Client: The target is a bacterial Ada DNA repair metal-binding domain-containing protein.

Target sequence: MSEPGRYRLLDGEGRPYRSDTPGTLGGHRAGRRYGRLDCPAALRALARGGYLSQRVFFADADTAVRAGYRPCAVCLPADYALWKAAR

Starting nanobody, numbered sequentially along its chain: QVQLVESGGGSVQAGGSLRLSCAASGYTSSLYAVGWFRQAPGKEREGVAALSLRSGDGYYADSVKGRFTVSLDNAKNTVYLQMNSLKPEDTALYYCAALSRFGRADDPGDSGFYWGQGTQVTVSA

Backbone model:
């Protein structure tokens, strides 16, 4: 039997759902940012005791953007530059 | 689900060294990072270090930089915290926490953290 656990992700409306596929991106709920799962800024914040209750997960960047999250300037600098220029 | 067991705590004199272990079992393929935290009596829990399981890079609180190092033994599903040049202010109950893509469906407020029960570190002057 395959693992019955489901990955908890946010959809493009910011609502939780269960997925058979793990998220590829992480997000910070309060800051409305998304980025790589092991983003240096996120892990540095974790090392200082922050971030614990704010972690969310997305299937892809399109989903994160639809949910109102912006790309992280640290781990996704090219995506951030495009996002900022398009404002 | 993921279970974490810390070990390696104990008593040591200032200047000494200890190595803590955080052994993970269960659905460990979903893990992408491990964090180390500590709580001294009467104080709030604080972050100490974090390790990316993908890159092997370590990240540290300012109070421990240069003294503490995180590392991974992938074959044993174990993360280590090497603590050198220990000081009395390092005395605390030390916890590891694993960050999982799995997300804990049984706790809607928890975004994929699994916690160990802690191991005591005591540093005497």
């Amino acid at each position: 039997m395959s693992e019955p656990g489901r990955y908890r992700l946010l959809d493009g409306e910011g609502r939780p759902y269960r997925s058979d596929t793990p998220g590829t991106l992480g997000g910070h709920r309060a800051g409305r940012r998304y980025g790589r799962l092991d983003c240096p800024a996120a892990l540095r914040a974790l090392a200082r005791g922050g971030y614990l209750s704010q972690r969310v997960f997305f299937a892809d960047a399109d989903t994160a953007v639809r949910a109102g999250y912006r790309p992280c300037a640290v781990c996704l600098p090219a995506d951030y530059a495009l996002w900022k220029a398009a404002r | 689900q993921v279970q974490l067991v810390e070990s390696g705590g104990g008593s040591v004199q200032a200047g000494g060294s200890l190595r803590l272990s955080c052994a993970a079992s269960g659905y460990t393929s979903s893990l992408y990072a491990v964090g180390w935290f500590r709580q001294a009596p009467g104080k709030e829990r604080e972050g100490v270090a974090a390790l990316s399981l993908r890159s092997g890079d370590g990240y540290y609180a300012d109070s421990v930089k240069g003294r503490f190092t995180v590392s991974l033994d992938n074959a044993k599903n174990t993360v280590y915290l090497q603590m050198n040049s220990l000081k009395p202010e390092d005395t605390a109950l030390y916890y590891c926490a694993a960050l999982s893509r799995f997300g804990r469906a049984d706790d809607p407020g928890d975004s994929g953290f699994y916690w160990g029960q802690g191991t005591q570190v005591t540093v005497s002057a």

Consultant: The structures and binding changes here all come from computer prediction, not laboratory measurement.

Client: F102Y+S111D changes the binder's CDR3 loop. The starting design has no reliable placement on the target, so the old contacts are unknown. Does the pair hurt binding?

Consultant: No, it is predicted to help, and it becomes the best design so far. Tyr102 rests against target Tyr7, and Asp111 against target Ser53. Either mutation could be what settles the loop.

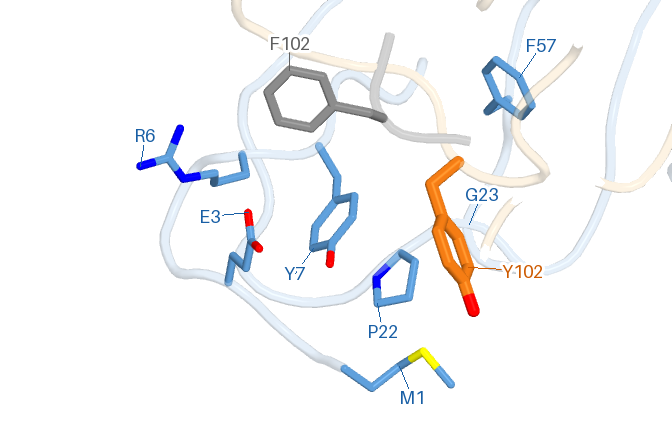
F102Y near target Arg6, Tyr7 and Phe57, with the old side chain gray, the new one orange and target residues blue. Throughout, dashed lines are the polar contacts of just the one model drawn; the discussion ignores those that don't recur across predictions.

Client: Binder Ser52, in CDR2, grazes target Asp38 and Leu43, while Ser100 grazes target Phe57. Should S52T+S100D be considered a gain-of-binding variant?

Consultant: No, predicted binding drops sharply, and no reliable complex emerges. A branched side chain at 52 may fit poorly, or a charge at 100 may be unwelcome beside an aromatic ring.

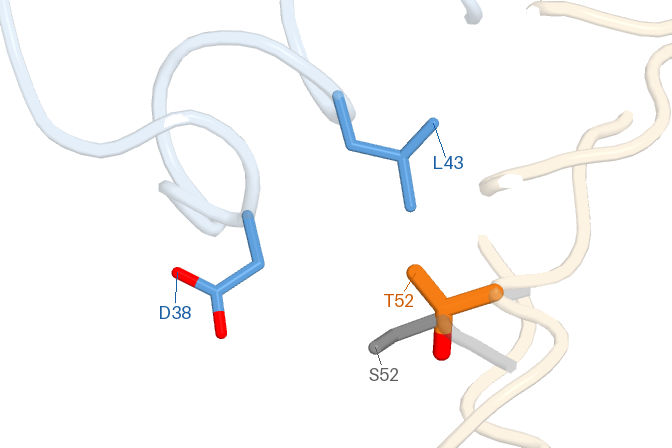
S52T beside target Asp38 and Leu43.

Client: Tyr59 in CDR2 lies against target Pro40, Leu43 and Arg44. Does Y59V make the binder stickier?

Consultant: No, it is modelled as less sticky, with its position uncertain. Valine is hydrophobic but probably too short to cover this stretch of helix as the ring does.

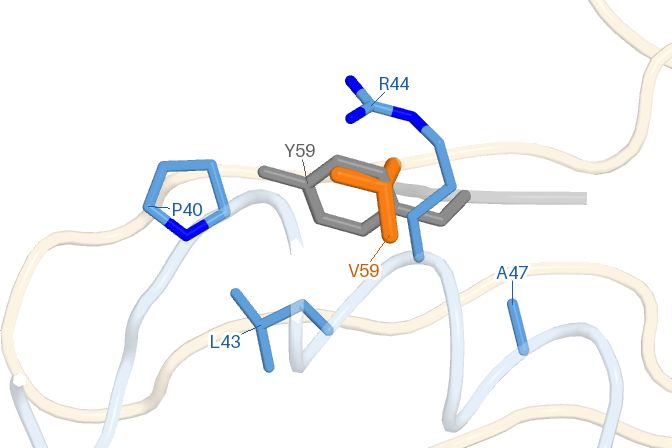
Y59V with target Pro40, Leu43, Arg44 and Ala47.

Client: Binder Asp110 has no consistent partner, and Asp111 meets target Ser53. Would D110Y+D111S be worth keeping?

Consultant: No, computed binding declines, and the binder has no clear placement. Undoing the earlier change at 111 may be responsible, but so may the bulky tyrosine next door.

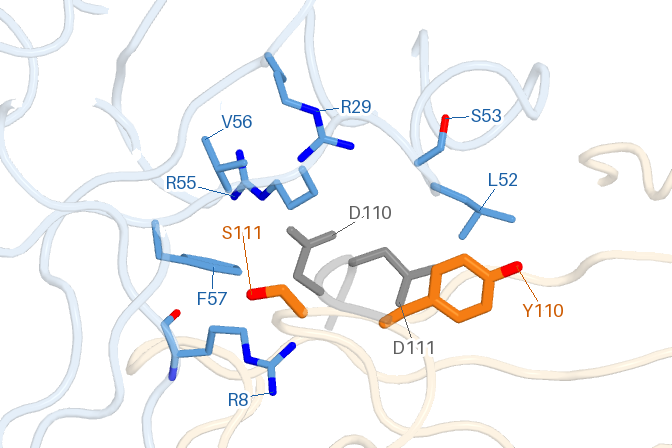
D110Y+D111S with target Leu52, Ser53 and Arg55.

Client: Tyr32 in CDR1 touches target Leu37, Asp38 and Arg55, hydrogen bonding to the last. Binder Asp106 has no stable contact. Does Y32L+D106N hurt binding?

Consultant: Yes, it is predicted to hurt badly, leaving no dependable complex. I suspect position 32, since leucine lacks both the ring and the hydroxyl, though the two mutations are not separated.

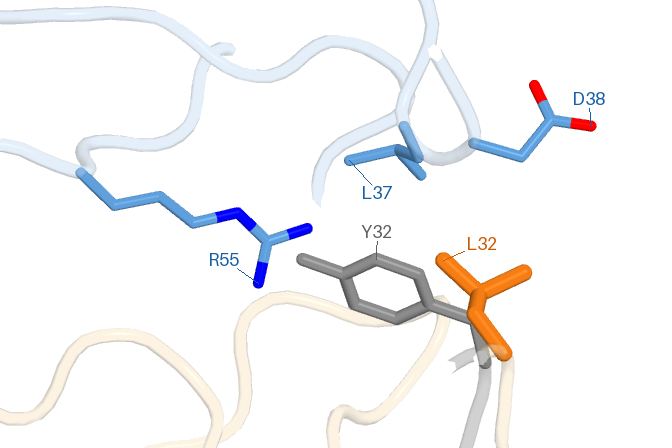
Y32L among target Leu37, Asp38 and Arg55.

Client: In CDR3, Ala105 sits against target Arg18 and Asp111 against target Ser53. Is A105L+D111A a gain-of-binding variant?

Consultant: No, it loses predicted binding, and its contacts cannot be trusted. Leucine may crowd the target strand. This is also another loss involving removal of Asp111, which suggests that the aspartate matters without proving it.

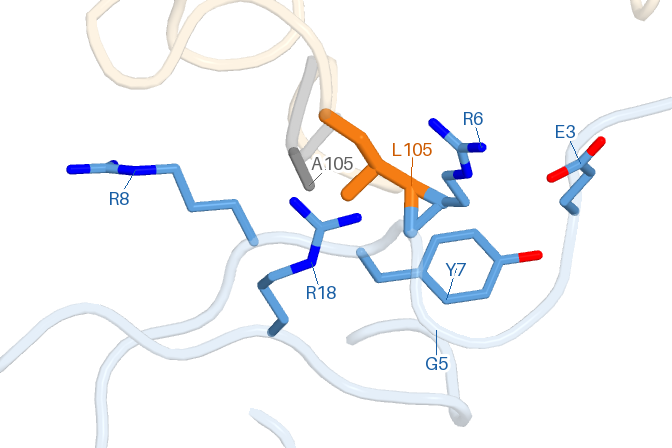
A105L near target Arg6, Tyr7, Arg8 and Arg18.

Client: Ala50 in CDR2 nestles against target Leu46 and Ala47. Does A50G make the binder stickier?

Consultant: No, it is expected to be far less sticky, with no settled binding position. Glycine removes only a methyl group, but that group probably fills a hydrophobic gap against the helix. Extra backbone flexibility may add to the cost.

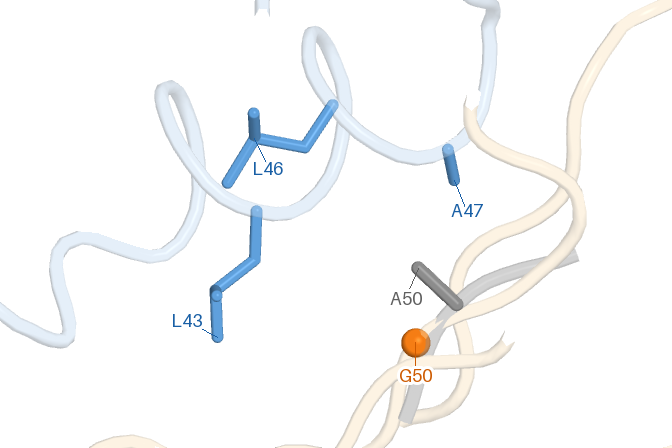
A50G facing target Leu43, Leu46 and Ala47.

Client: Back to binder Tyr59, which covers target Pro40, Leu43 and Arg44. If Y59N were adopted, would it be worth keeping?

Consultant: No, modelled binding declines, and the placement becomes unreliable. A smaller polar residue falls short just as a smaller hydrophobic one does, so the broad ring is probably what counts.

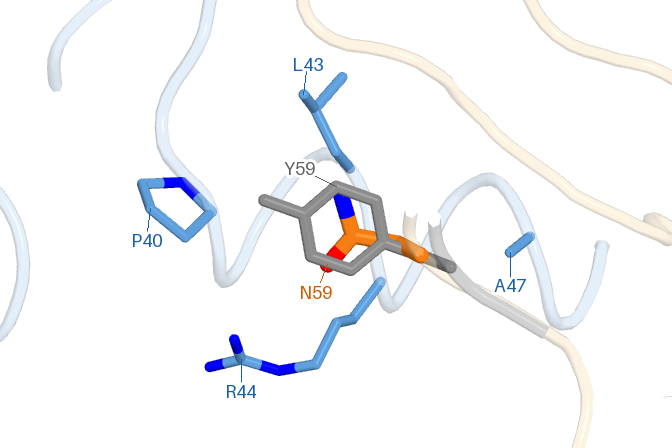
Y59N with target Pro40, Leu43, Arg44 and Ala47.

Client: Binder Tyr102 leans on target Tyr7. Does Y102N hurt binding?

Consultant: No, predicted binding is essentially unchanged, so the mutation is not carried forward. Asn102 only brushes target Arg6, Tyr7 and Arg8. The ring at this position appears dispensable.

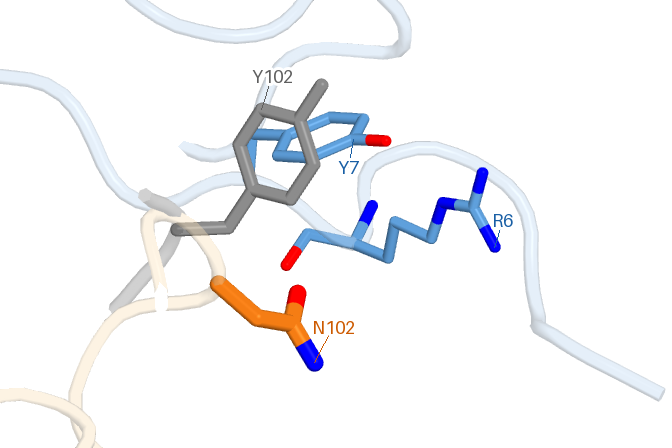
Y102N near target Arg6 and Tyr7, with the old binder laid onto the new pose.

Client: Binder Ser52 makes only light contact with target Asp38 and Leu43. Should S52D count as a gain of binding?

Consultant: No, it is neutral in the prediction, and serine stays. Asp52 rests on target Leu43. Binder Tyr32 gains a hydrogen bond to the target's Leu37 backbone, binder Leu99 trades target Leu46 for Arg55, and binder Arg104 approaches the like charge of target Arg6. These shifts may cancel out.

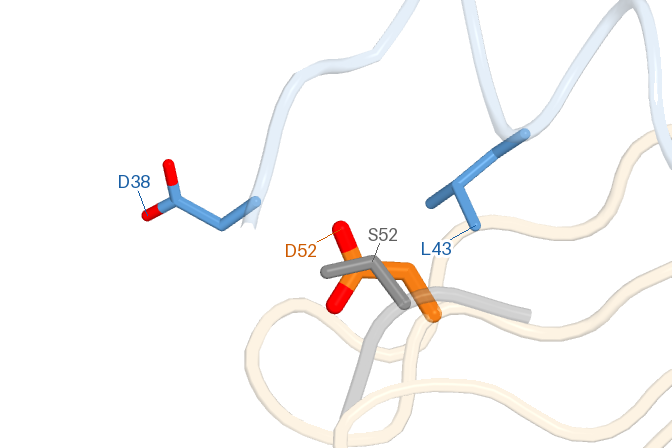
S52D beside target Asp38 and Leu43.

Client: Binder Ala50 contacts target Leu46 and Ala47, while Arg104 skims target Arg6 and Arg8. Does A50G+R104Q make the binder stickier?

Consultant: No, it is computed to be much less sticky, without a credible complex. A50G alone does similar damage, so this says little about R104Q.

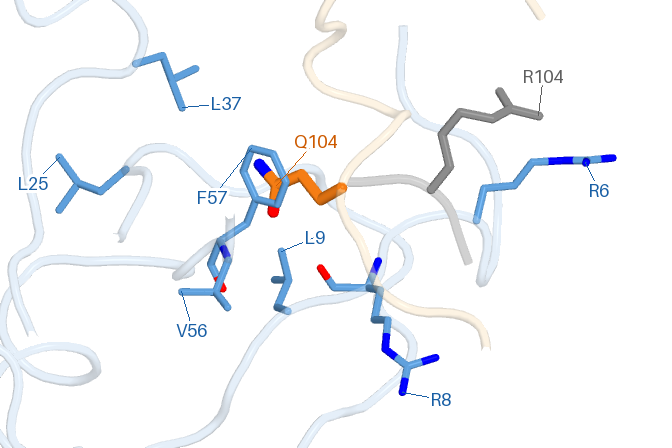
R104Q near target Arg6 and Arg8, with the variant laid onto the earlier design's pose.

Client: In CDR3, Tyr102 meets target Tyr7 and Ala105 meets target Arg18. Would Y102G+A105S be worth keeping?

Consultant: Yes, predicted binding improves, making this the best design so far. Ser105 keeps the contact with target Arg18 and adds a hydrogen bond, while Gly102 lightly touches target Tyr7, Arg8, Leu9 and Phe57. Binder Arg101 gains a backbone-to-backbone hydrogen bond with target Gly23, though binder Tyr32 stops resting on target Arg55. The new hydroxyl may help, or glycine may let the loop lie closer; neither can take sole credit.

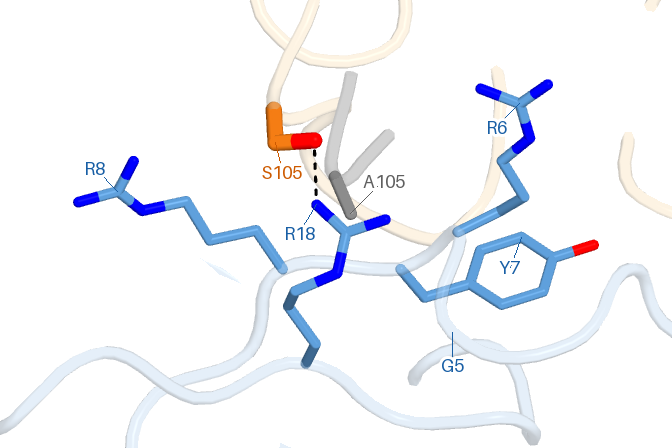
A105S near target Arg6, Tyr7, Arg8 and Arg18.

Client: Binder Gly103 shares a backbone hydrogen bond with target Arg8. Does G103Y hurt binding?

Consultant: No, it helps in the model and joins the best design so far. Tyr103 lies against target Arg8 in place of that bond. Target Arg55 also gains a backbone hydrogen bond from binder Asp111 and contact with binder Phe113. Aromatic rings pair well with arginine's flat charged group, which may help reseat the loop.

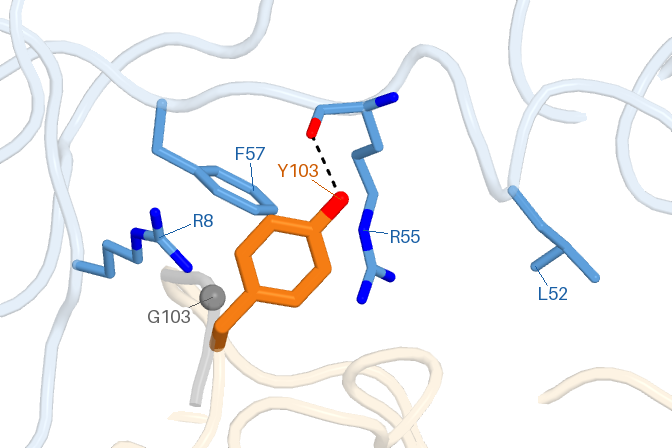
G103Y with target Arg8, Leu52, Arg55 and Phe57.

Client: In CDR1, Ser30 rests on target Tyr7 and Ala33 just reaches target Leu43. Is S30T+A33P a gain-of-binding variant?

Consultant: No, the predicted loss is large, and no trustworthy arrangement remains. Proline may distort the backbone beside binder Tyr32, although threonine's extra methyl could also contribute.

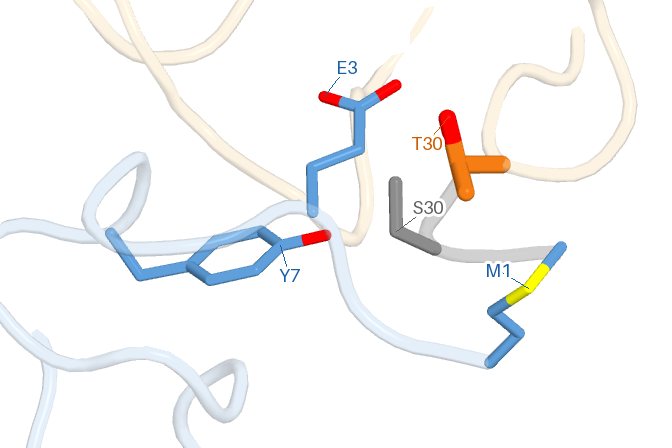
S30T near target Met1, Glu3 and Tyr7, with the variant laid onto the earlier design's pose.

Client: Binder Ser52 now sits against target Asp38 and hydrogen bonds to it. Does S52L make the binder stickier?

Consultant: No, it is modelled as far less sticky, with no convincing fit. Leucine cannot make that bond, but aspartate is tolerated in an earlier design, so nonpolar bulk beside the target's carboxylate may be the greater problem.

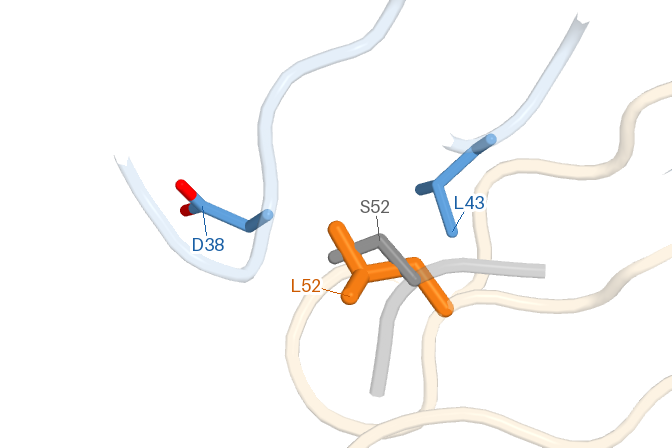
S52L beside target Asp38 and Leu43.

Client: Binder Gly112 brushes target Arg55, and Tyr114 brushes target Arg6. Would G112L+Y114K be worth adopting?

Consultant: No, expected binding declines. Leu112 reaches target Leu52, Arg55 and Phe57, while Lys114 finds no steady partner. Meanwhile, binder Tyr32 loses target Phe57, and binder Asp111 and Phe113 lose their hold on target Arg55. The added contacts seem to come at the expense of more useful ones.

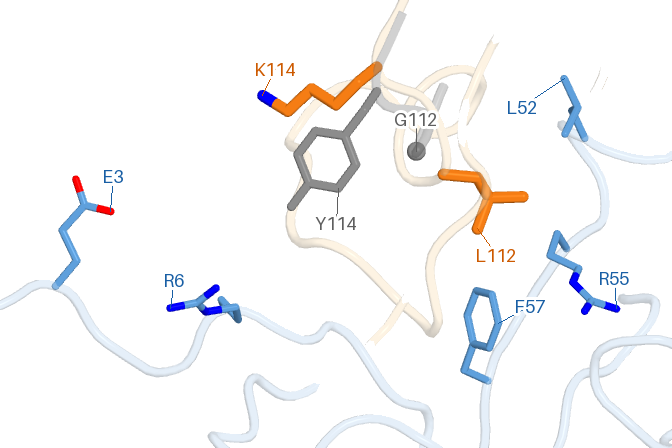
G112L+Y114K with target Arg6, Leu52, Arg55 and Phe57.

Client: Binder Tyr32 lies on target Leu37 and Phe57, and Leu99 on target Leu46 and Arg55. Does Y32K+L99V hurt binding?

Consultant: Yes, predicted binding suffers severely, and the binder cannot be placed reliably. Lysine brings charge to a hydrophobic patch, and valine shortens the reach at 99; either could be costly.

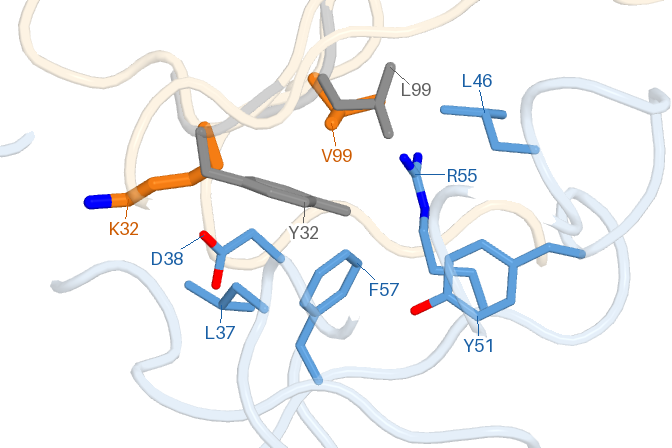
Y32K+L99V near target Leu37, Leu46, Arg55 and Phe57, with the variant laid onto the earlier design's pose.

Client: Binder Arg104 now only grazes target Arg6. Should R104Q alone be considered a gain-of-binding variant?

Consultant: Yes, it gains predicted binding and becomes the best design so far. Gln104 forms a backbone-to-backbone hydrogen bond with target Arg6. Removing a positive charge probably lets the loop approach this arginine-rich strand. The earlier loss with this mutation likely reflects its partner, A50G, though the loop also differs now.

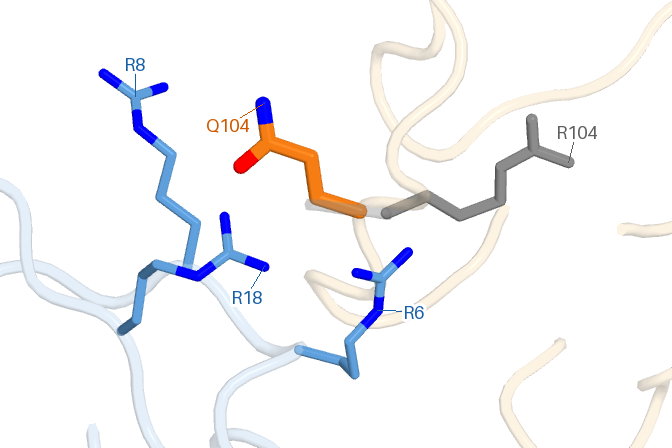
R104Q with target Arg6, Arg8 and Arg18.

Client: Binder Arg101 rests against target Pro22 and Leu37, and Phe113 against target Leu52 and Arg55. Does R101Y+F113I make the binder stickier?

Consultant: No, it is predicted to be about equally sticky and is not kept. Tyr101 adds target Tyr7 and Phe57 to the old contacts, while Ile113 retains only target Leu52. Binder Tyr27 loses its hydrogen bond to target Tyr7, and binder Arg54's salt bridge with target Asp38 becomes a simple contact. Gains and losses plausibly balance.

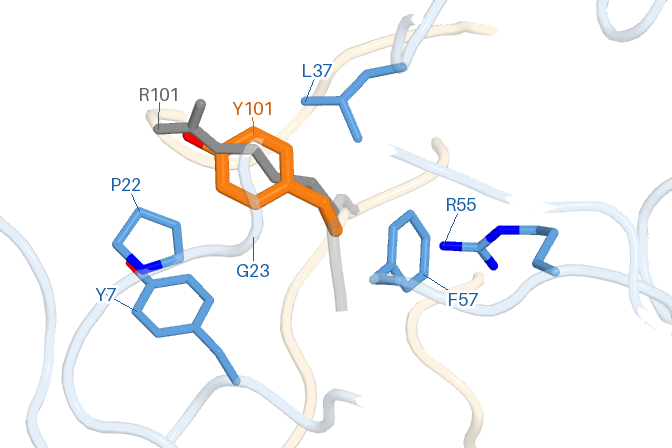
R101Y among target Tyr7, Pro22, Leu37 and Phe57.

Client: Which design is best overall?

Consultant: The one carrying F102G+G103Y+R104Q+A105S+S111D relative to the start, all in CDR3. Its predicted binding is far better than the starting design's, and its interface is modelled with confidence.

Final sequence: QVQLVESGGGSVQAGGSLRLSCAASGYTSSLYAVGWFRQAPGKEREGVAALSLRSGDGYYADSVKGRFTVSLDNAKNTVYLQMNSLKPEDTALYYCAALSRGYQSDDPGDDGFYWGQGTQVTVSA

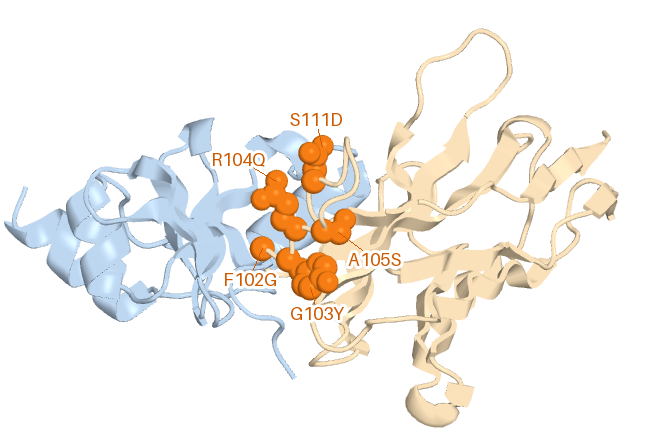
The whole final complex, with the target pale blue, the binder pale orange and side chains that differ from the start as orange spheres.

Client: What does this target want from a binder?

Consultant: The predictions favor close hydrophobic cover of its helical surface. Binder Ala50 supplies a methyl against target Leu43, Leu46 and Ala47, and Tyr59 a ring over target Pro40, Leu43 and Arg44. Single mutations support both. Binder Phe37, Leu99, Phe113 and Trp115 gather around target Leu52. Binder Tyr32 lies on target Leu37 and Phe57 and hydrogen bonds to target Tyr51, though evidence for its importance comes from paired mutations.

At target Asp38, they favor a small polar residue at binder position 52, with binder Arg54 supplying a salt bridge. Along the target strand from Arg6 to Arg8, they favor an uncharged stretch of CDR3: Gly102 and Gln104 pair with the target backbone, while Tyr103 ends up against target Arg6. The backbones of binder Ser100, Asp111 and Gly112 hold target Arg55.

The predictions argue against shrinking binder positions 50 or 59, putting hydrophobic bulk at 52, or keeping arginine at 104. More tentatively, they discourage replacing Tyr32 or Asp111, placing proline at 33, and enlarging Gly112.